Shaping a nanobody against a bacterial cupin protein

The target is an (S)-ureidoglycine aminohydrolase cupin domain-containing protein from Alphaproteobacteria, possibly just one domain of it. Its sequence is: MSTPHWPKASAVELEDWGAGSNTLAGSPRASGKVLAQNPDGSSECGLWACTPGTRKVTFGADEFCHFLSGRGSYVHDDGEEIAVEADTLVFFPAGWTGISIITQTLTKAFMCR

The binder is a 123-residue nanobody, which starts as: QWQLVESGGGLVQAGGSLRLSCTASGFTFSDYSMGWYRQTAGNEREWVAFINKGGNTYYADSVKGRFTISRDNAKNTVYLQMNSLKPEDTAVYYCAATRSTIPRRGTDYYPYWGQGTPVTVSS

The site spans several target strands and neighboring loops. It offers nonpolar surface at Trp17, Val34 and Phe110, acids at Glu44 and Glu63, bases at Arg55 and Lys56, and small loop residues such as Gly20, Ser21 and Gly60. Numbering runs sequentially along each chain and follows no antibody scheme.

All structures and binding effects here come from computation, not measurement. Each round makes substitutions in the incumbent, the best design so far. They lie in the binder's third complementarity-determining loop, CDR3, unless stated otherwise.

Round 1 changes aspartate 108 to isoleucine and tyrosine 109 to alanine. The starting design cannot be placed reliably on the target, so its residues have no assignable contacts. The predicted effect is unfavorable for binding. A charge and an aromatic ring are gone, but the variant is also unplaced, so neither loss can be blamed.

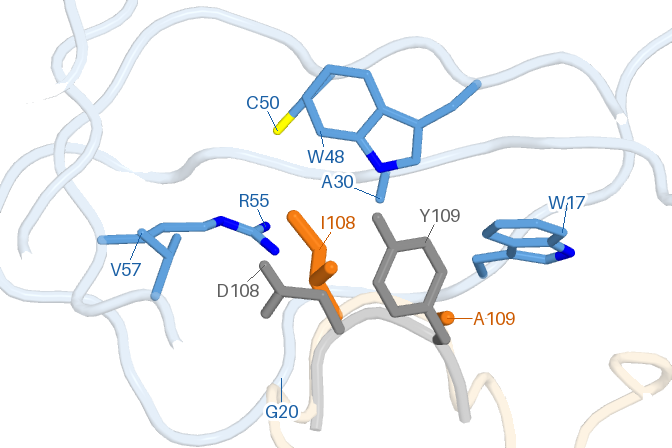
Aspartate 108 to isoleucine and tyrosine 109 to alanine, with old side chains gray, new ones orange, and target residues including Trp17, Trp48 and Arg55 blue. Here and below, any dashes link polar atoms that lie close in one sampled model; only those that persist from model to model count as bonds in the text.

Round 2 changes arginine 99 to phenylalanine and tyrosine 109 to serine. This variant shows poorer predicted binding. It adds a ring at one position and removes one at another, without settling on the target.

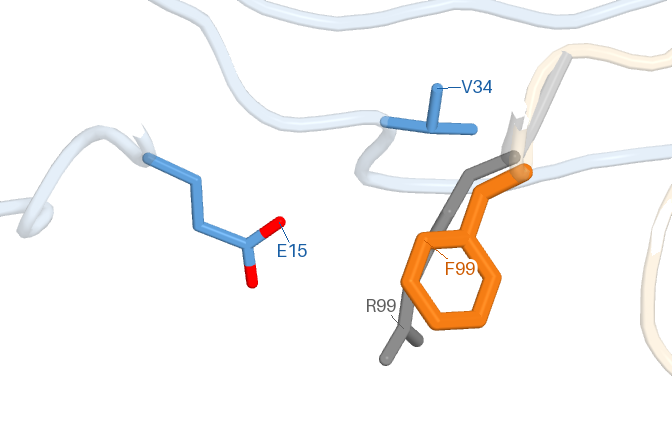
Arginine 99 to phenylalanine, with target Glu15 and Val34.

Round 3 changes only arginine 99 to tyrosine. If this goes ahead, the incumbent is expected to remain the better binder. Both aromatic replacements have now accompanied a loss, which may reflect a preference for arginine, though no contacts confirm it.

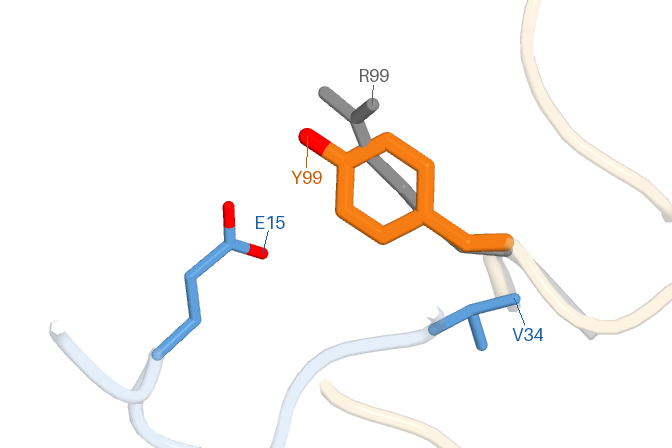
Arginine 99 to tyrosine, with target Glu15 and Val34.

Round 4 changes arginine 104 to isoleucine and threonine 107 to glutamine. The pair makes little difference to computed complex formation. Placement stays uncertain, and neither substitution is kept.

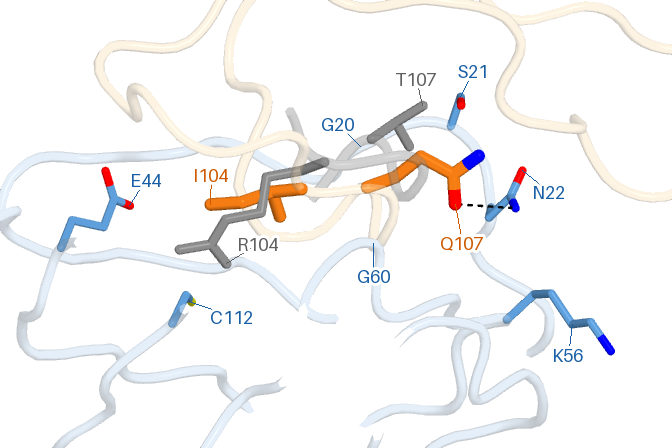
Arginine 104 to isoleucine and threonine 107 to glutamine, with target Ser21, Glu44 and Gly60.

Round 5 changes asparagine 56 to serine, in CDR2, and threonine 101 to alanine. This yields a binder predicted to grip about as firmly as the incumbent. Trimming these polar side chains produces no dependable arrangement, and the incumbent stays.

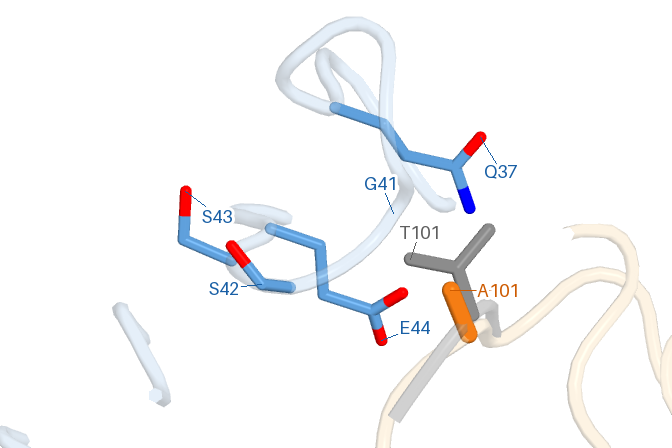
Threonine 101 to alanine, with target Gln37, Gly41 and Glu44.

Round 6 changes arginine 105 to lysine. This is expected to leave the complex essentially unchanged, and it is not adopted. The swap preserves positive charge, and the binder remains unplaced.

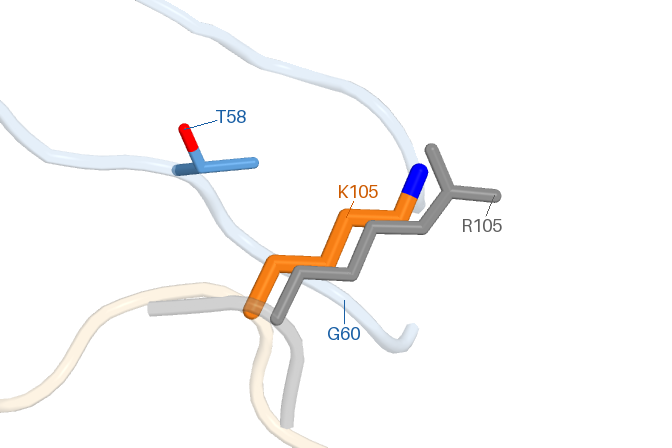
Arginine 105 to lysine, with target Thr58 and Gly60.

Round 7 changes isoleucine 102 to proline. The modelled effect is unfavorable for binding. Proline restricts the backbone and removes its amide hydrogen, either of which might matter, but there is no trustworthy complex to inspect.

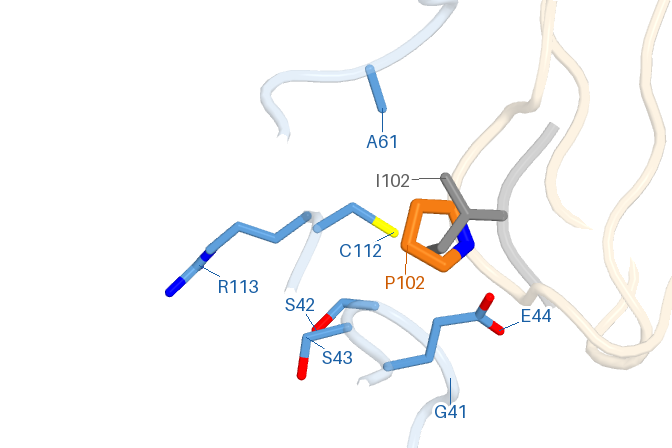
Isoleucine 102 to proline, with target Ser43, Glu44 and Cys112.

Round 8 changes lysine 53 to arginine, in CDR2. The variant shows poorer computed binding despite keeping its charge. No reliable contacts explain this, and the starting design remains the incumbent.

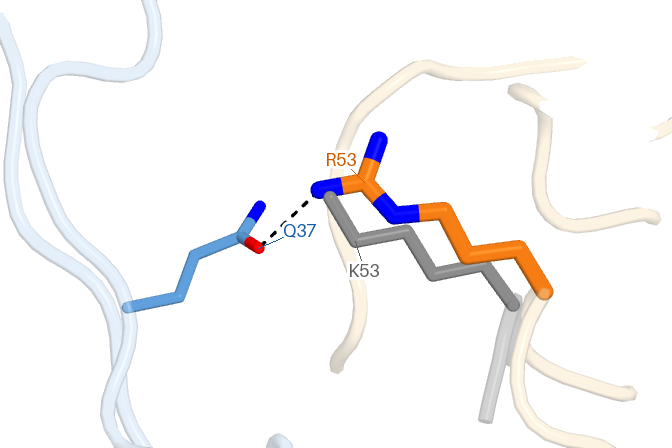
Lysine 53 to arginine, with target Gln37.

Round 9 changes proline 103 to valine and threonine 107 to glutamate. With these in place, the incumbent is predicted to be far outperformed, and both are carried forward. The binder now takes a definite position. Its Glu107 lies against target Gly20 and Ser21, hydrogen bonding to the serine's side chain and backbone, while Val103 only grazes target Gly60 and Ala61. The carboxylate may anchor the loop, and removing proline may free it to fit, but the contributions cannot be separated.

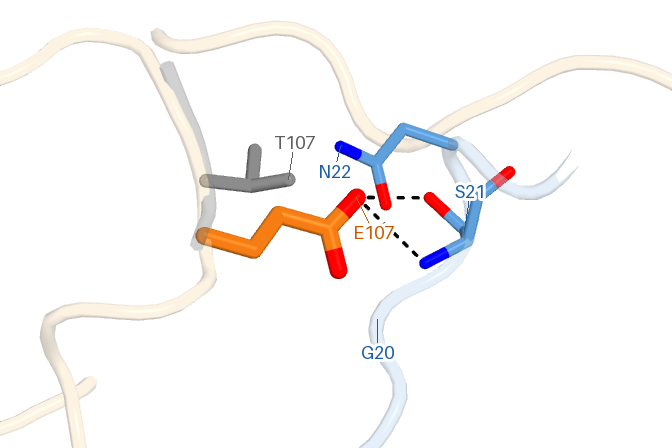
Threonine 107 to glutamate, with target Gly20, Ser21 and Asn22.

Round 10 changes serine 100 to arginine and proline 111 to tyrosine. The serine hydrogen bonds to target Glu44, and the proline rests on target Trp17. The predicted consequence for complex formation is a loss. Arg100 meets target Trp17 and Phe110 and forms salt bridges with target Glu44 and Glu63, while Tyr111 stays on Trp17. However, the binder shifts, and its Glu107 loses its packing on target Ser21 and its bond to that backbone. Attractive new salt bridges apparently need not repay a disturbance elsewhere.

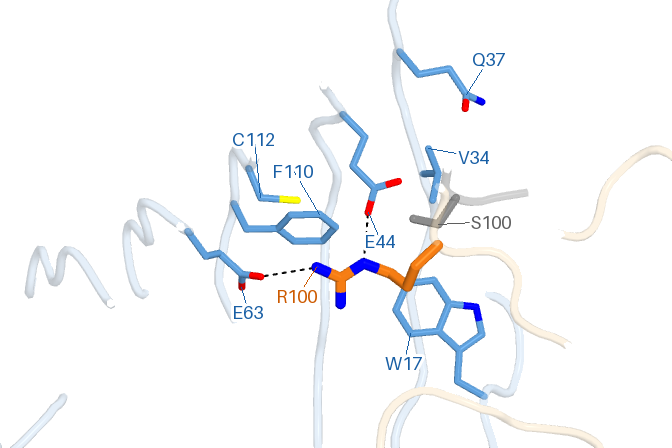
Serine 100 to arginine, with target Trp17, Glu44, Glu63 and Phe110.

Round 11 changes threonine 101 to asparagine and aspartate 108 to isoleucine. The threonine hydrogen bonds to target Gly41 and, through its own backbone, target Glu44. The aspartate touches target Ala30, hydrogen bonds to Trp48 and pairs with Arg55. The resulting binder is predicted to grip less firmly. Asn101 loses the Gly41 bond, and Ile108 still touches Ala30 and Arg55 but can make neither polar interaction. These missing bonds probably account for the decline.

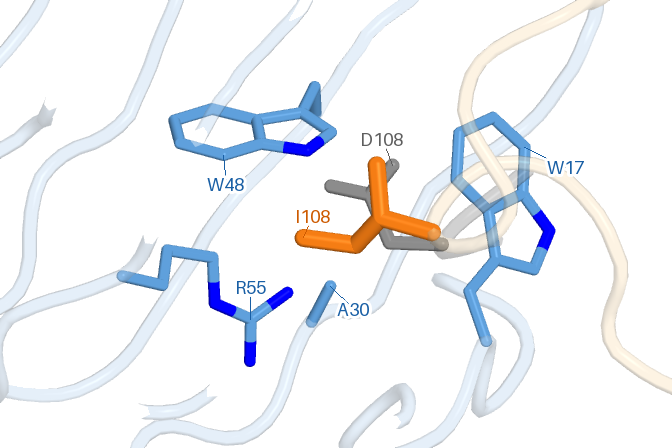
Aspartate 108 to isoleucine, with target Ala30, Trp48 and Arg55.

Round 12 changes arginine 105 to isoleucine and glycine 106 to aspartate. The arginine leans on target Thr58, which the glycine scarcely reaches. The pair is expected to strengthen the complex greatly, and it joins the incumbent. Ile105 covers target Thr58 and Gly60, while Asp106 contacts target Val57 and Thr58 and hydrogen bonds to the latter's backbone. The binder's framework Glu44 also reaches target Lys56, although its Tyr109 loses target Glu63 and Phe110. A closer fit along this strand plausibly explains the gain, with credit going to the pair.

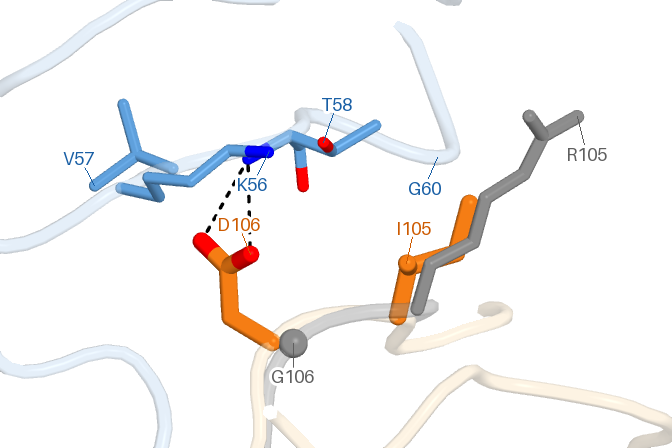
Arginine 105 to isoleucine and glycine 106 to aspartate, with target Val57, Thr58 and Gly60.

Round 13 changes serine 100 to leucine, at the position that hydrogen bonds to target Glu44. The predicted effect is favorable for binding, and leucine is kept. It nestles against target Trp17, Val34, Glu44 and Phe110, and binder Ile102 gains a backbone hydrogen bond to that glutamate. Covering this largely nonpolar patch seems to outweigh the polar contacts lost by the serine and by binder Thr101 and Arg104. Arginine reached much the same patch in round 10, but brought a charge and greater length.

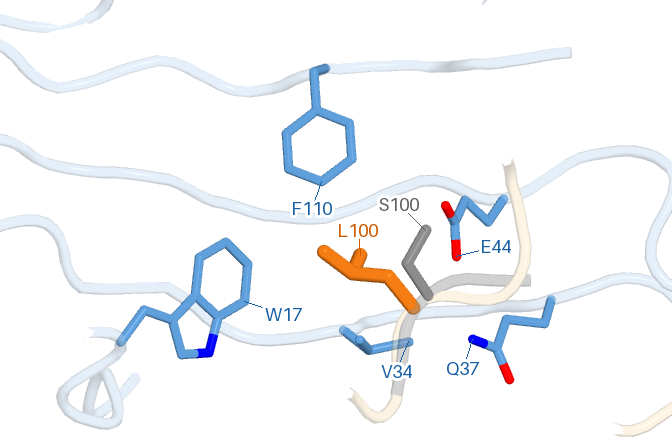
Serine 100 to leucine, with target Trp17, Val34, Glu44 and Phe110.

Round 14 changes leucine 100 to tyrosine and isoleucine 105 to glutamate. The leucine occupies the patch around target Trp17, and the isoleucine covers target Thr58 and Gly60. The variant shows far poorer predicted binding and can no longer be placed reliably. The ring may be too bulky, the new charge may be unwelcome, or both.

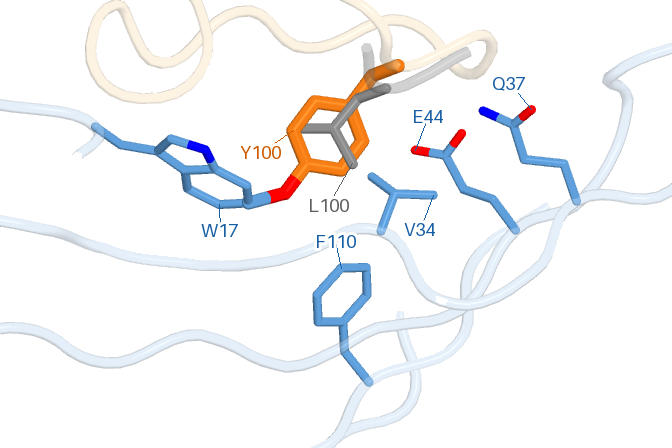
Leucine 100 to tyrosine, with target Trp17, Val34 and Phe110.

Round 15 changes isoleucine 102 to valine and aspartate 106 to glutamate. The isoleucine sits among target Ser42, Ser43, Glu44, Cys112 and Arg113, while the aspartate touches target Val57 and bonds to the Thr58 backbone. If both go ahead, the incumbent is predicted to stay the better binder. Val102 loses Ser42, whereas Glu106 keeps the aspartate's contacts and adds hydrogen bonds to target Asn22 and Thr58. Reduced packing, or glutamate's extra flexibility, may cost more than those bonds return.

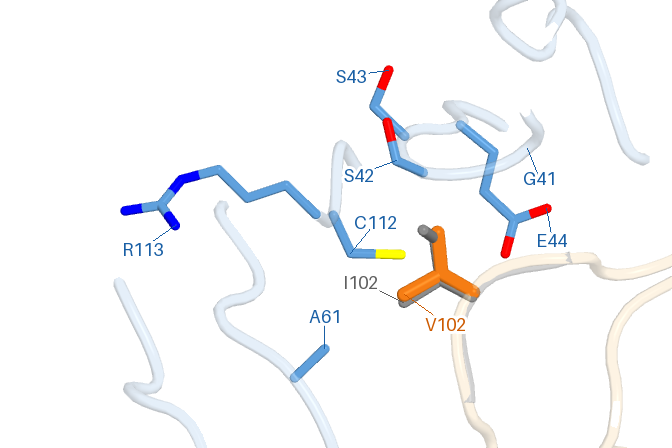
Isoleucine 102 to valine, with target Ser42, Glu44, Cys112 and Arg113.

Round 16 changes isoleucine 102 to tyrosine, in that same niche between target Ser42 and Arg113. The computed consequence for complex formation is a large loss. Tyr102 retains the isoleucine's partners, reaches target Ala61 and hydrogen bonds to the backbones of target Gly41 and Ser42. Its neighbor Thr101 gains a hydrogen bond to target Gln37 but stops packing against Gln37, Gly41 and Glu44. The ring likely fits only by displacing the adjoining loop.

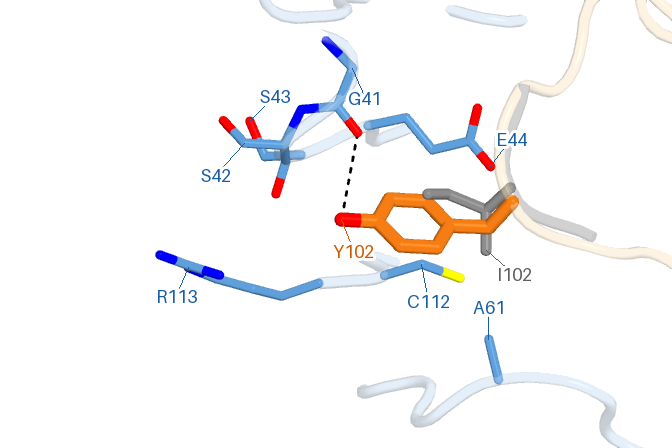
Isoleucine 102 to tyrosine, with target Gly41, Ser42, Ala61 and Cys112.

Round 17 changes isoleucine 105 to serine, where the binder covers target Thr58 and Gly60. This yields a binder predicted to grip far less firmly. Serine hardly reaches either residue. Despite some new contacts elsewhere, binder Leu100 comes off target Trp17 and framework Glu44 comes off target Ser21. A substantial side chain at 105 appears to help seat the wider interface.

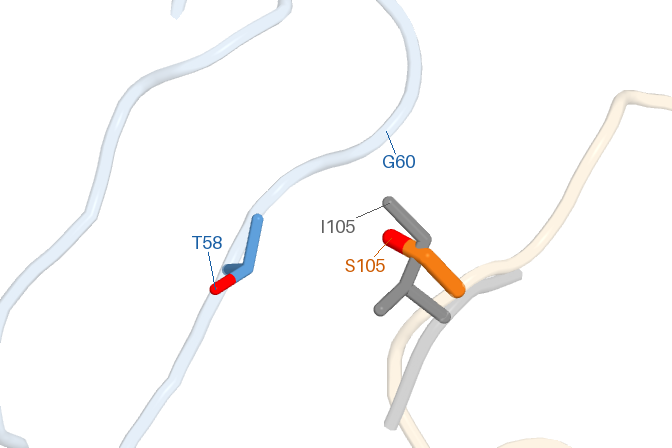
Isoleucine 105 to serine, with target Thr58 and Gly60.

Round 18 changes isoleucine 102 to asparagine, in the niche beside target Ser43, and isoleucine 105 to lysine, over target Thr58 and Gly60. The pair is expected to weaken the complex greatly. Asn102 hydrogen bonds to target Glu44 but no longer packs against it, Ser42 or Ser43. Lys105 keeps only Thr58, and binder Leu100 again leaves target Trp17. Lost packing is a reasonable explanation, though neither substitution is tested alone.

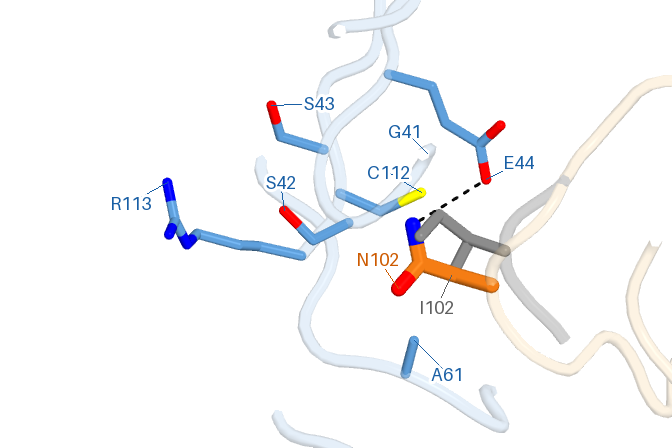
Isoleucine 102 to asparagine, with target Ser42, Ser43, Glu44 and Cys112.

Round 19 changes valine 103 to isoleucine and isoleucine 105 to glutamine. Both old residues touch target Gly60, and the isoleucine also touches Thr58. The predicted effect is roughly neutral for binding, so the incumbent stays. Ile103 holds Gly60, Gln105 holds Thr58, and binder Asp106 adds packing on Thr58. Position 105 may therefore tolerate a polar side chain of sufficient length, unless the larger residue at 103 is masking a cost.

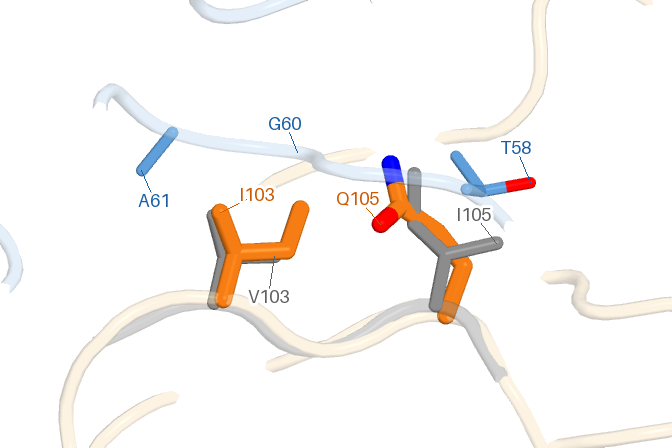
Valine 103 to isoleucine and isoleucine 105 to glutamine, with target Thr58, Gly60 and Ala61.

The best design overall is the incumbent from round 13, with a confidently modelled interface and far better predicted binding than the start. It carries serine 100 to leucine, proline 103 to valine, arginine 105 to isoleucine, glycine 106 to aspartate and threonine 107 to glutamate.

Its sequence is: QWQLVESGGGLVQAGGSLRLSCTASGFTFSDYSMGWYRQTAGNEREWVAFINKGGNTYYADSVKGRFTISRDNAKNTVYLQMNSLKPEDTAVYYCAATRLTIVRIDEDYYPYWGQGTPVTVSS

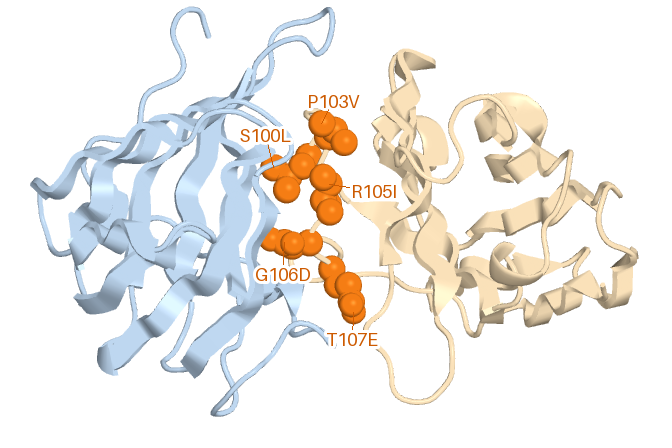
The whole final complex, with the target pale blue, the binder pale orange and side chains that differ from the start as orange spheres.

The predictions favor an interface carried by CDR3, beginning with nonpolar side chains of moderate size. Leucine at 100 suits the target's Trp17, Val34 and Phe110 patch. Isoleucine at 102 fits beside target Ser43 and Cys112, while the backbone at 101 and 102 hydrogen bonds to target Glu44. Valine at 103 and isoleucine at 105 cover target Gly60 and Thr58, with isoleucine and glutamine a comparable pair.

Next comes an acidic run, supported by paired substitutions only. Asp106 bonds to the backbone of target Thr58, Glu107 to target Ser21, and Asp108 pairs with target Arg55. Around this core, binder Arg104 pairs with target Glu44, binder Tyr109 and Pro111 rest on target Trp17, CDR2 Lys53 bonds to target Gln37, and framework Glu44 pairs with target Lys56.

The predictions most clearly disfavor tyrosine at 102 and serine at 105. Paired substitutions also caution against arginine or tyrosine at 100, smaller residues at 102, a charge at 105 and loss of the acid at 108. Above all, they favor side chains that fit without unseating their neighbors, since added hydrogen bonds and salt bridges repeatedly accompany weaker predicted binding when packing elsewhere is lost.